# Tuning a nanobody against an archaeal DUF424 protein

The target, a DUF424 domain-containing protein from Archaea, poses a problem of mixed chemistry. Its binding site is built largely from strands, where aromatic and aliphatic side chains lie among polar and charged ones. A binder has to cover the greasy surface without stranding polar groups away from water.

Target sequence: MPFAVRQTDYQKNPMLNICDAELLGKTIVEGELNMHISESYYGERFVEKEEAETLLKNSAIINLVGDETISLSLGLGIGSENAVKKISGVPFLIVFKM

Starting nanobody: QVQLVESGGGLVQPGGSLRLSCAASGRFSSTDEDNWVRQPPGKGLEWVSGIWGDGSGPTYADSVEGRFTIIRDNDKKMVYLQMTSLKTEDTAVYYCARTQLDDGPSIYEGQGTQVTVSS

Predicted structure:
Amino acid sequence: MPFAVRQTDYQKNPMLNICDAELLGKTIVEGELNMHISESYYGERFVEKEEAETLLKNSAIINLVGDETISLSLGLGIGSENAVKKISGVPFLIVFKM
Amino acid sequence: QVQLVESGGGLVQPGGSLRLSCAASGRFSSTDEDNWVRQPPGKGLEWVSGIWGDGSGPTYADSVEGRFTIIRDNDKKMVYLQMTSLKTEDTAVYYCARTQLDDGPSIYEGQGTQVTVSS
């Protein structure tokens, strides 16, 4: 299952934390930045592409890490490529849907 | 821990201007992203603007581009939203939100400030 996910709330709106499953547990380092892709924040469960698409469509706030995850979201029209930040080649994006 | 406190909301006429402030306590890093989001009455959240602490961005929703300006002041640990040419559809509770990347990506939020645009 290629995606790790955790659903939670943000201001009583559904929030999704989602990343490429292969990134889970890794720490991405750039300068003084240590971006740890923690199991507790992203790894509640693993899902296939179809469920990931449903979660992306149904969430108001989406915290995304990884090439596969962000490519999937952008392909659905969720988020903007110009808002993606790369940290040592790993893309990161947060989306607040309209 | 990061705490965010919004202020500067109020009642303003259409065509007017308002400057929202977001005071941050705790960490204020170039690797953070600050966003303004809003929630109009009876509707869901709407992203307004974002800026990274390293100078990447700023970015704006199409509905506010050209009218709103996001400003990050690292010395004062403040983020502002300068709003001009306000319209009735800009009426909402405005929240500042911070994405912290260090020690794992996480998001922090304030309690919001009300903006009402009415004649």

All structures and binding effects here are computed predictions, with nothing measured in a laboratory. Each round compares a variant with the parent, the best design so far. Residues are numbered sequentially along each chain, without an antibody scheme.

## Round 1: S106T

Binder S106, in the CDR3 loop, only grazes target Y41. The S106T change seems to do nothing for predicted binding, so the parent stays.

Threonine rests against target Y41 and hydrogen-bonds to it, but binder D54 loses its salt bridge and binder I107 loses some packing. The gains and losses may cancel.

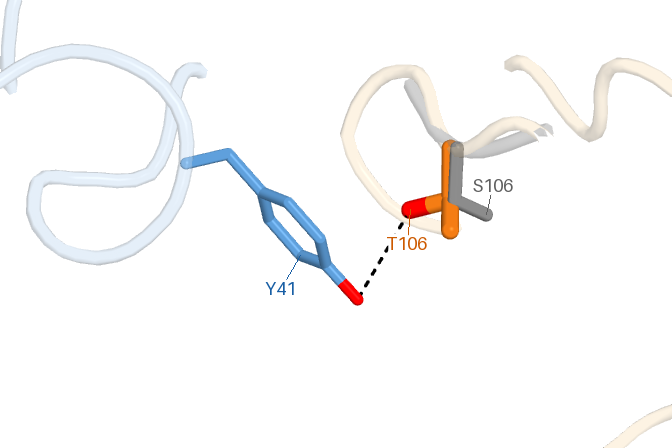
S106T beside target Y41, with the old side chain in gray, the new one in orange and the target in blue. In every panel, a dashed line is a polar contact in that particular model; the text goes by what most predictions agree on, which may be fewer bonds.

## Round 2: S56P

Binder S56, in CDR2, makes glancing contact with target K85. The predicted binding call for S56P is unchanged relative to the parent, and serine is kept.

Proline finds no lasting contact, which suggests that this position contributes little.

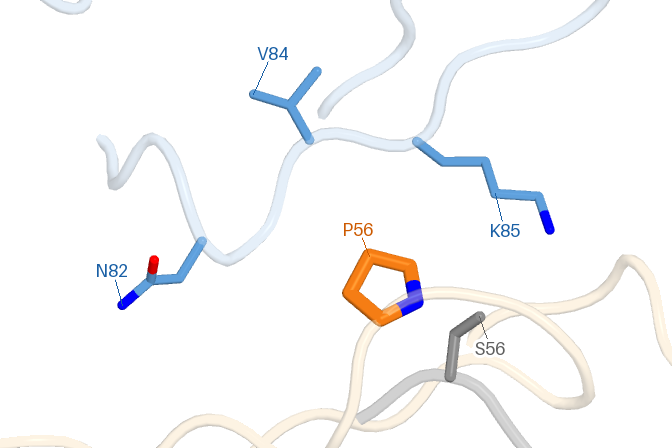
S56P with target N82, V84 and K85.

## Round 3: Y108E

Binder Y108, at the end of CDR3, brushes target Y10. The modelled interface after Y108E is plausibly as stable as before, and the parent is retained.

Glutamate has no steady partner, while binder V37 now meets target Y10. The binder's tyrosine was probably too peripheral to be missed.

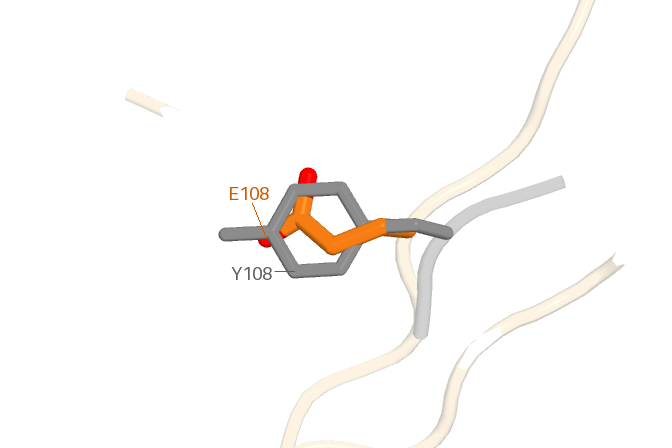
Y108E, with no target residue near enough to draw.

## Round 4: P105G+I107L

In CDR3, P105 lies against target Y42 and N63, and I107 against target Y10, M15, I61 and F96. If P105G+I107L is introduced, binding is predicted to improve. This variant becomes the parent.

Glycine only skims target M15 and N63, and leucine keeps target Y10, I61 and F96. The backbone of binder G104 gains a hydrogen bond to target N17. Removing the rigid proline may let the loop settle into that bond, although neither mutation can be credited separately.

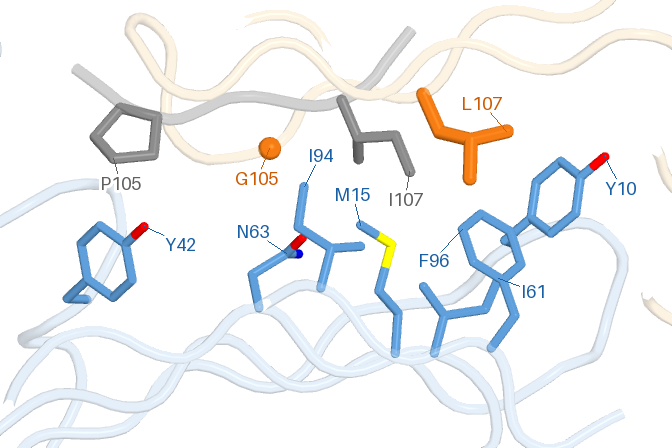
P105G+I107L among target Y10, M15, Y42, I61, N63 and F96.

## Round 5: W52L+L107V

W52, in CDR2, hydrogen-bonds to the backbone of target A83 and leans on target K85 and I94. Binder L107 touches target Y10, I61 and F96. The W52L+L107V change seems to hurt predicted binding badly and is dropped.

The binder shifts position. L52 meets target L33, K85 and F92, while V107 meets target Y10, M15 and F96. Leucine has neither tryptophan's broad ring nor its hydrogen-bond donor, a likely cost, though the shorter valine may share the blame.

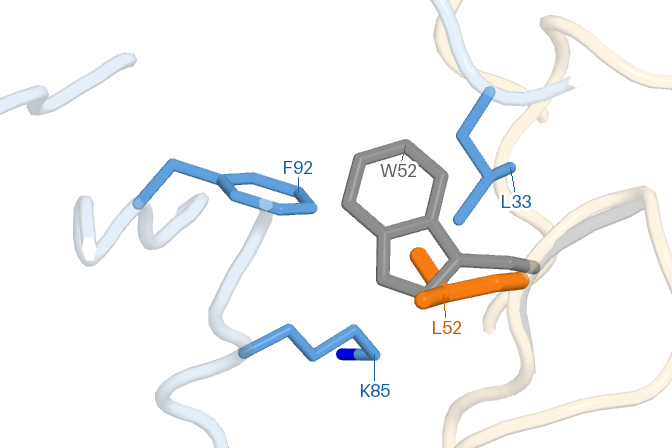
W52L near target L33, K85 and F92, with the old binder laid onto the new pose.

## Round 6: L107K

Binder L107 occupies the hydrophobic patch formed by target Y10, I61 and F96. For L107K, the computed call is weaker binding than the parent's, so leucine stays.

Lysine reaches the same residues and also target M15. Its carbon chain can fill the space, but placing a charge in greasy surroundings probably costs more than the extra contact returns.

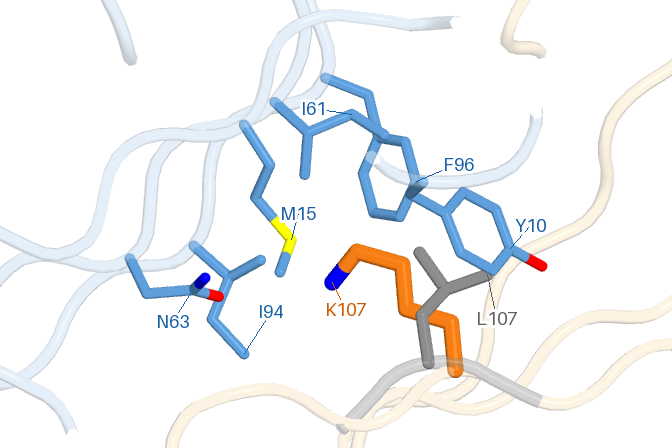
L107K with target Y10, M15, I61 and F96.

## Round 7: D54E+G105A

D54, in CDR2, forms a salt bridge with target K85, and binder G105 lightly touches target M15 and N63. After D54E+G105A, the modelled interface is plausibly less stable, and the pair is set aside.

Glutamate makes no steady contact despite keeping the charge. Alanine touches target F92 and forms a backbone hydrogen bond to target N63. The pose moves, and binder E33 takes over the bridge to target K85. Either the longer acid or the added methyl could have disturbed the fit.

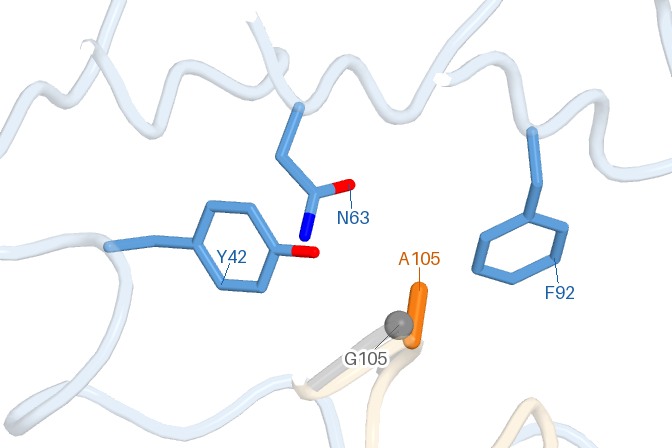
G105A near target Y42, N63 and F92, with the old binder overlaid on the new pose.

## Round 8: E33Y

Binder E33, in CDR1, sits against target I94. With E33Y in the binder, binding is expected to strengthen, and the mutation is carried forward.

Tyrosine touches the same isoleucine, so the likely gain lies in the kind of contact. An aromatic ring suits a hydrocarbon neighbour better than a carboxylate, which prefers to remain in water.

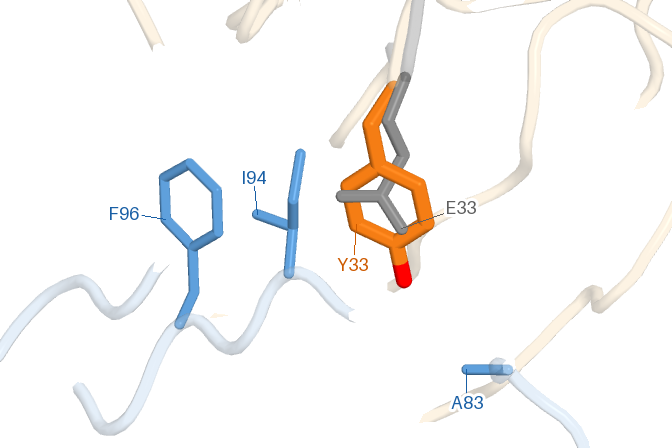
E33Y with target A83, I94 and F96.

## Round 9: D54I

Binder D54 pairs with the positive charge of target K85. The D54I change appears to do great harm to predicted binding, so aspartate remains.

Isoleucine hardly reaches the lysine, and binder W47 loses its packing against target M98. The missing salt bridge is the likeliest cause, since a hydrocarbon offers nothing to a charged amine.

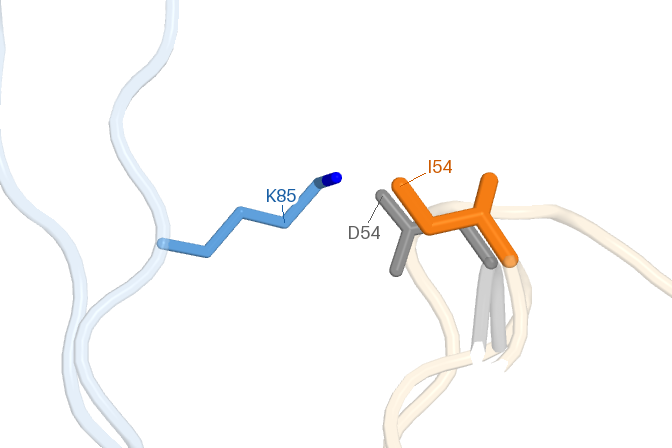
D54I beside target K85.

## Round 10: L107F

In the current parent, binder L107 contacts target Y10 and F96. The predicted call for L107F is weakened binding, and the parent stands.

Phenylalanine keeps those partners and adds target I61, while binder Y33 reaches target F96. These contacts do not explain the loss, though the rigid ring may fit less comfortably than leucine.

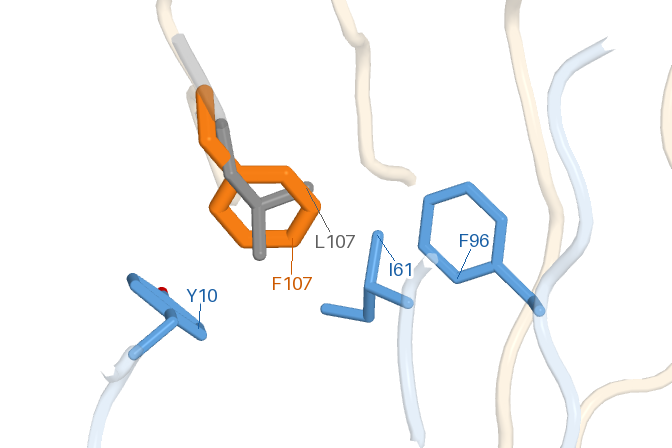
L107F with target Y10, I61 and F96.

## Round 11: W52E+G104L

Binder W52 now spans target K85, F92, L93 and I94 and bonds to the backbone of target A83. Binder G104 makes its backbone hydrogen bond to target N17. The computed interface after W52E+G104L is plausibly far less stable, and neither mutation is kept.

Glutamate forms a salt bridge with target K85, and leucine meets target M35, Y42 and F92. However, the binder is displaced, and its W47 loses hold of target M98. The new contacts apparently cannot replace the tryptophan's coverage and the lost hydrogen bonds.

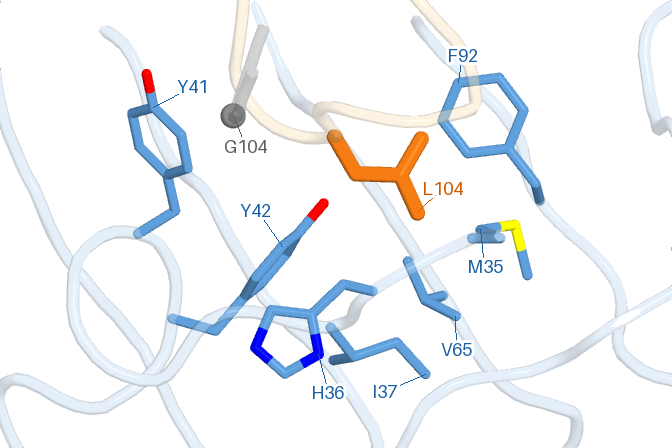
G104L among target M35, Y41, Y42 and F92.

## Round 12: G57T+G105L

G57, in CDR2, skims target N82 and A83, as binder G105 does target M15 and N63. If G57T+G105L is introduced, binding is predicted to weaken, so both glycines stay.

Threonine only brushes target N82. Leucine presses against target N17, Y42 and N63, but binder G104 loses its bond to target N17 and binder L107 leaves target F96. Bulk at 105 may pry the loop out of place, although the threonine's effect is not isolated.

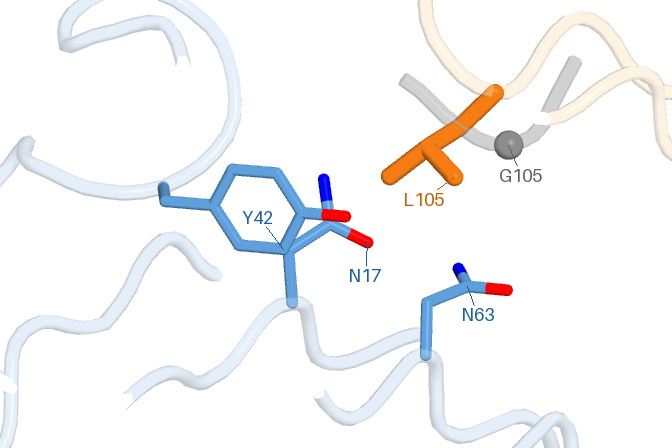
G105L with target N17, Y42 and N63.

## Round 13: D102L

D102, in CDR3, rests on target M35. The D102L change seems to help predicted binding, and it joins the parent.

Leucine covers both target L33 and M35, and binder Y33 gains contact with target F96. As in round 8, replacing an acid that faces nonpolar surface probably makes that surface cheaper to bury.

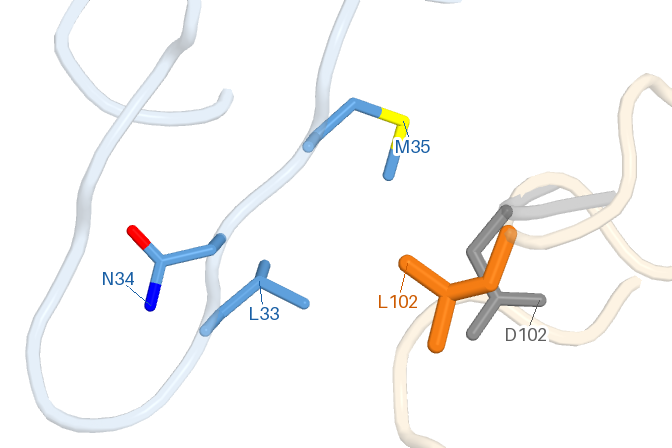
D102L with target L33, N34 and M35.

## Round 14: D54S

Binder D54 still holds its salt bridge to target K85. For D54S, the modelled call is weaker binding relative to the parent, and the mutation is dropped.

Serine hydrogen-bonds to the lysine, and binder Y33 slips off target F96. A neutral hydroxyl appears to be only a partial substitute for the charge.

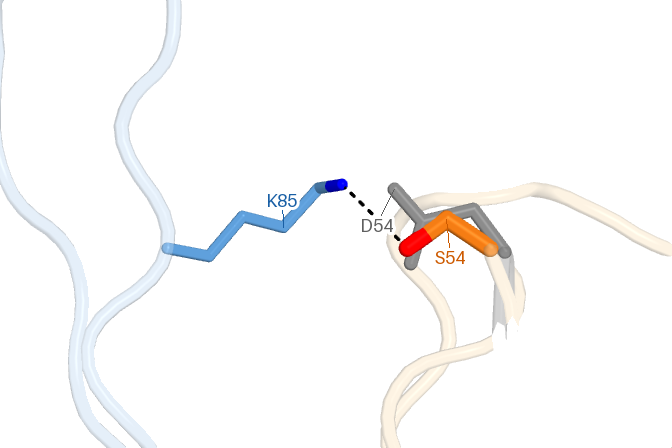
D54S beside target K85.

## Round 15: S30Q

S30, in CDR1, has only marginal contact with target K85. The predicted interface after S30Q is plausibly less stable, so serine is retained.

Glutamine engages the lysine no better, and binder T31 loses contact with target M35. A disturbance of CDR1 is possible, but the contacts offer little explanation.

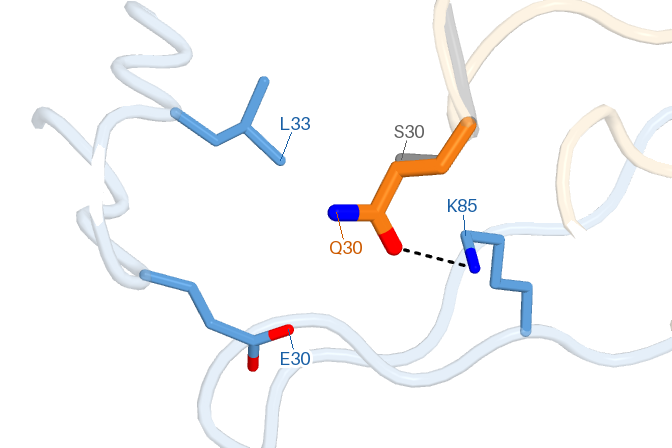
S30Q with target E30, L33 and K85.

## Round 16: S106T

In this parent, binder S106 has no lasting target contact. If S106T is introduced now, binding is expected to weaken, and the parent is kept.

Threonine finds no partner either, so the contacts leave the result unexplained. The same mutation is neutral in round 1, which suggests that its effect depends on the surrounding sequence.

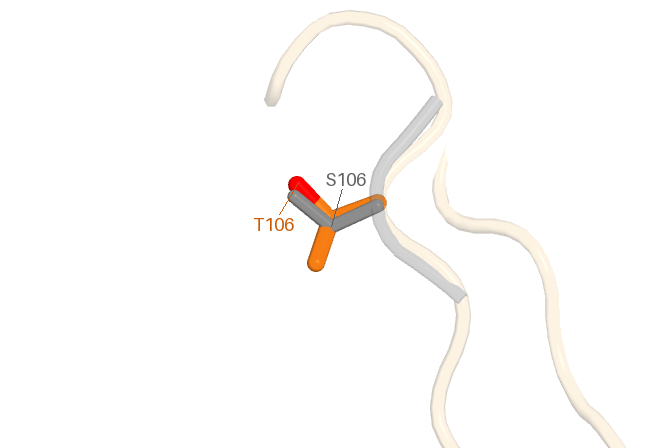
S106T, with no target residue close enough to show.

## Round 17: G104A

The backbone of binder G104 hydrogen-bonds to target N17. The G104A change seems to damage predicted binding severely, and glycine stays.

Alanine touches target N63 and bonds to it instead, while binder W52 loses target F92 and L93. Glycine permits tight approaches and backbone angles that other residues resist, so even a methyl group may reshape this loop.

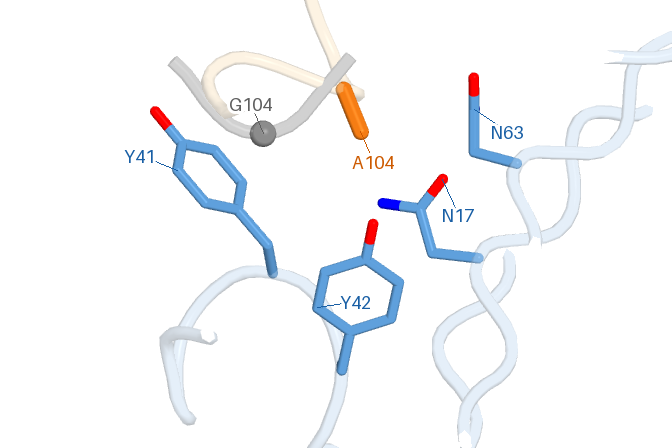
G104A with target N17, Y41, Y42 and N63.

## Round 18: Y33N+L102F

Binder Y33 covers target I94 and F96, and binder L102 covers target L33 and M35. The computed call for Y33N+L102F is weakened binding, leaving the parent in place.

Asparagine retains only target I94, and phenylalanine only target M35. Reduced hydrophobic coverage is the probable cause, and either mutation could be responsible.

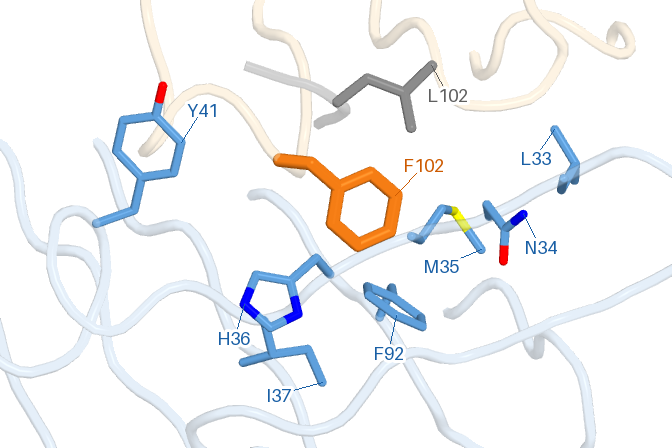
L102F among target L33, M35, Y41 and F92.

## Round 19: D54Y+L101Q

Binder D54 bridges to target K85, while L101, in CDR3, nestles among target M35, F92 and I94. After D54Y+L101Q, the modelled interface is plausibly much less stable, and the variant is set aside.

Tyrosine makes no steady contact, glutamine keeps only target F92, and binder G104 loses its bond to target N17. Binder S56 now hydrogen-bonds to target K85, but this seems poor compensation for losing an ion pair and nonpolar packing together.

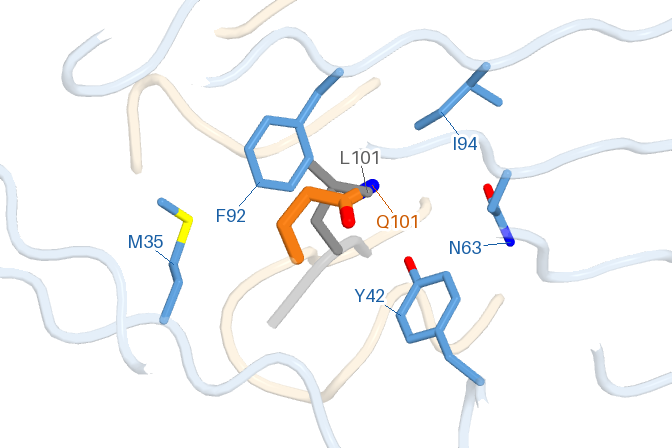
L101Q with target M35, Y42, N63, F92 and I94.

## The best design and what the target favors

The highest-ranked variant is that of round 13, which carries E33Y+D102L+P105G+I107L. It is predicted to bind far better than the start, and its interface is modelled with confidence.

Final nanobody: QVQLVESGGGLVQPGGSLRLSCAASGRFSSTDYDNWVRQPPGKGLEWVSGIWGDGSGPTYADSVEGRFTIIRDNDKKMVYLQMTSLKTEDTAVYYCARTQLLDGGSLYEGQGTQVTVSS

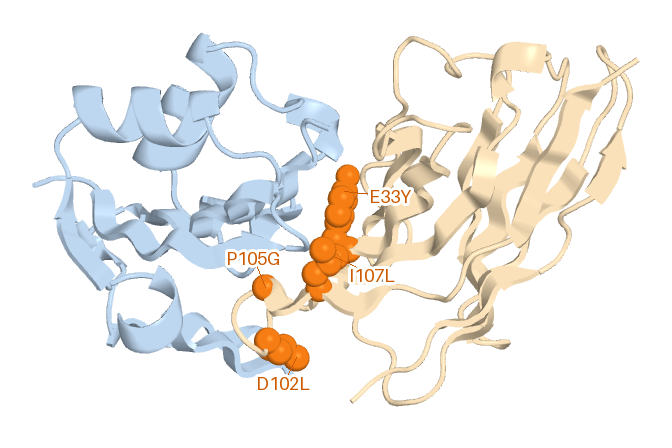
The whole final complex, with the target in pale blue, the binder in pale orange and side chains that differ from the start as orange spheres.

The predictions favor uncharged, largely hydrophobic side chains over the target's strands. Binder Y33 covers target I94 and F96, and binder W52 spreads across target K85, F92, L93 and I94 while bonding to the A83 backbone. The binder's leucines at 101 and 102 gather around target M35, and its L107 meets target Y10 and F96.

Polar contacts appear to need close matching. The models prefer aspartate at binder position 54, paired with target K85, and glycine at 104, bonded through its backbone to target N17. Glycine also looks preferable at 105, though that evidence comes only from paired mutations. Binder W47 contacts target F96 and M98, and binder E109 contacts target Y10, but neither position is varied here.

The predictions argue against removing the charge at binder position 54, adding a side chain at 104, placing acids at 33 or 102, and putting lysine or phenylalanine at 107. Replacing W52 also looks risky, although it is never changed alone. Extra contacts are an unreliable guide, since a side chain can touch more of this target and still lower predicted binding.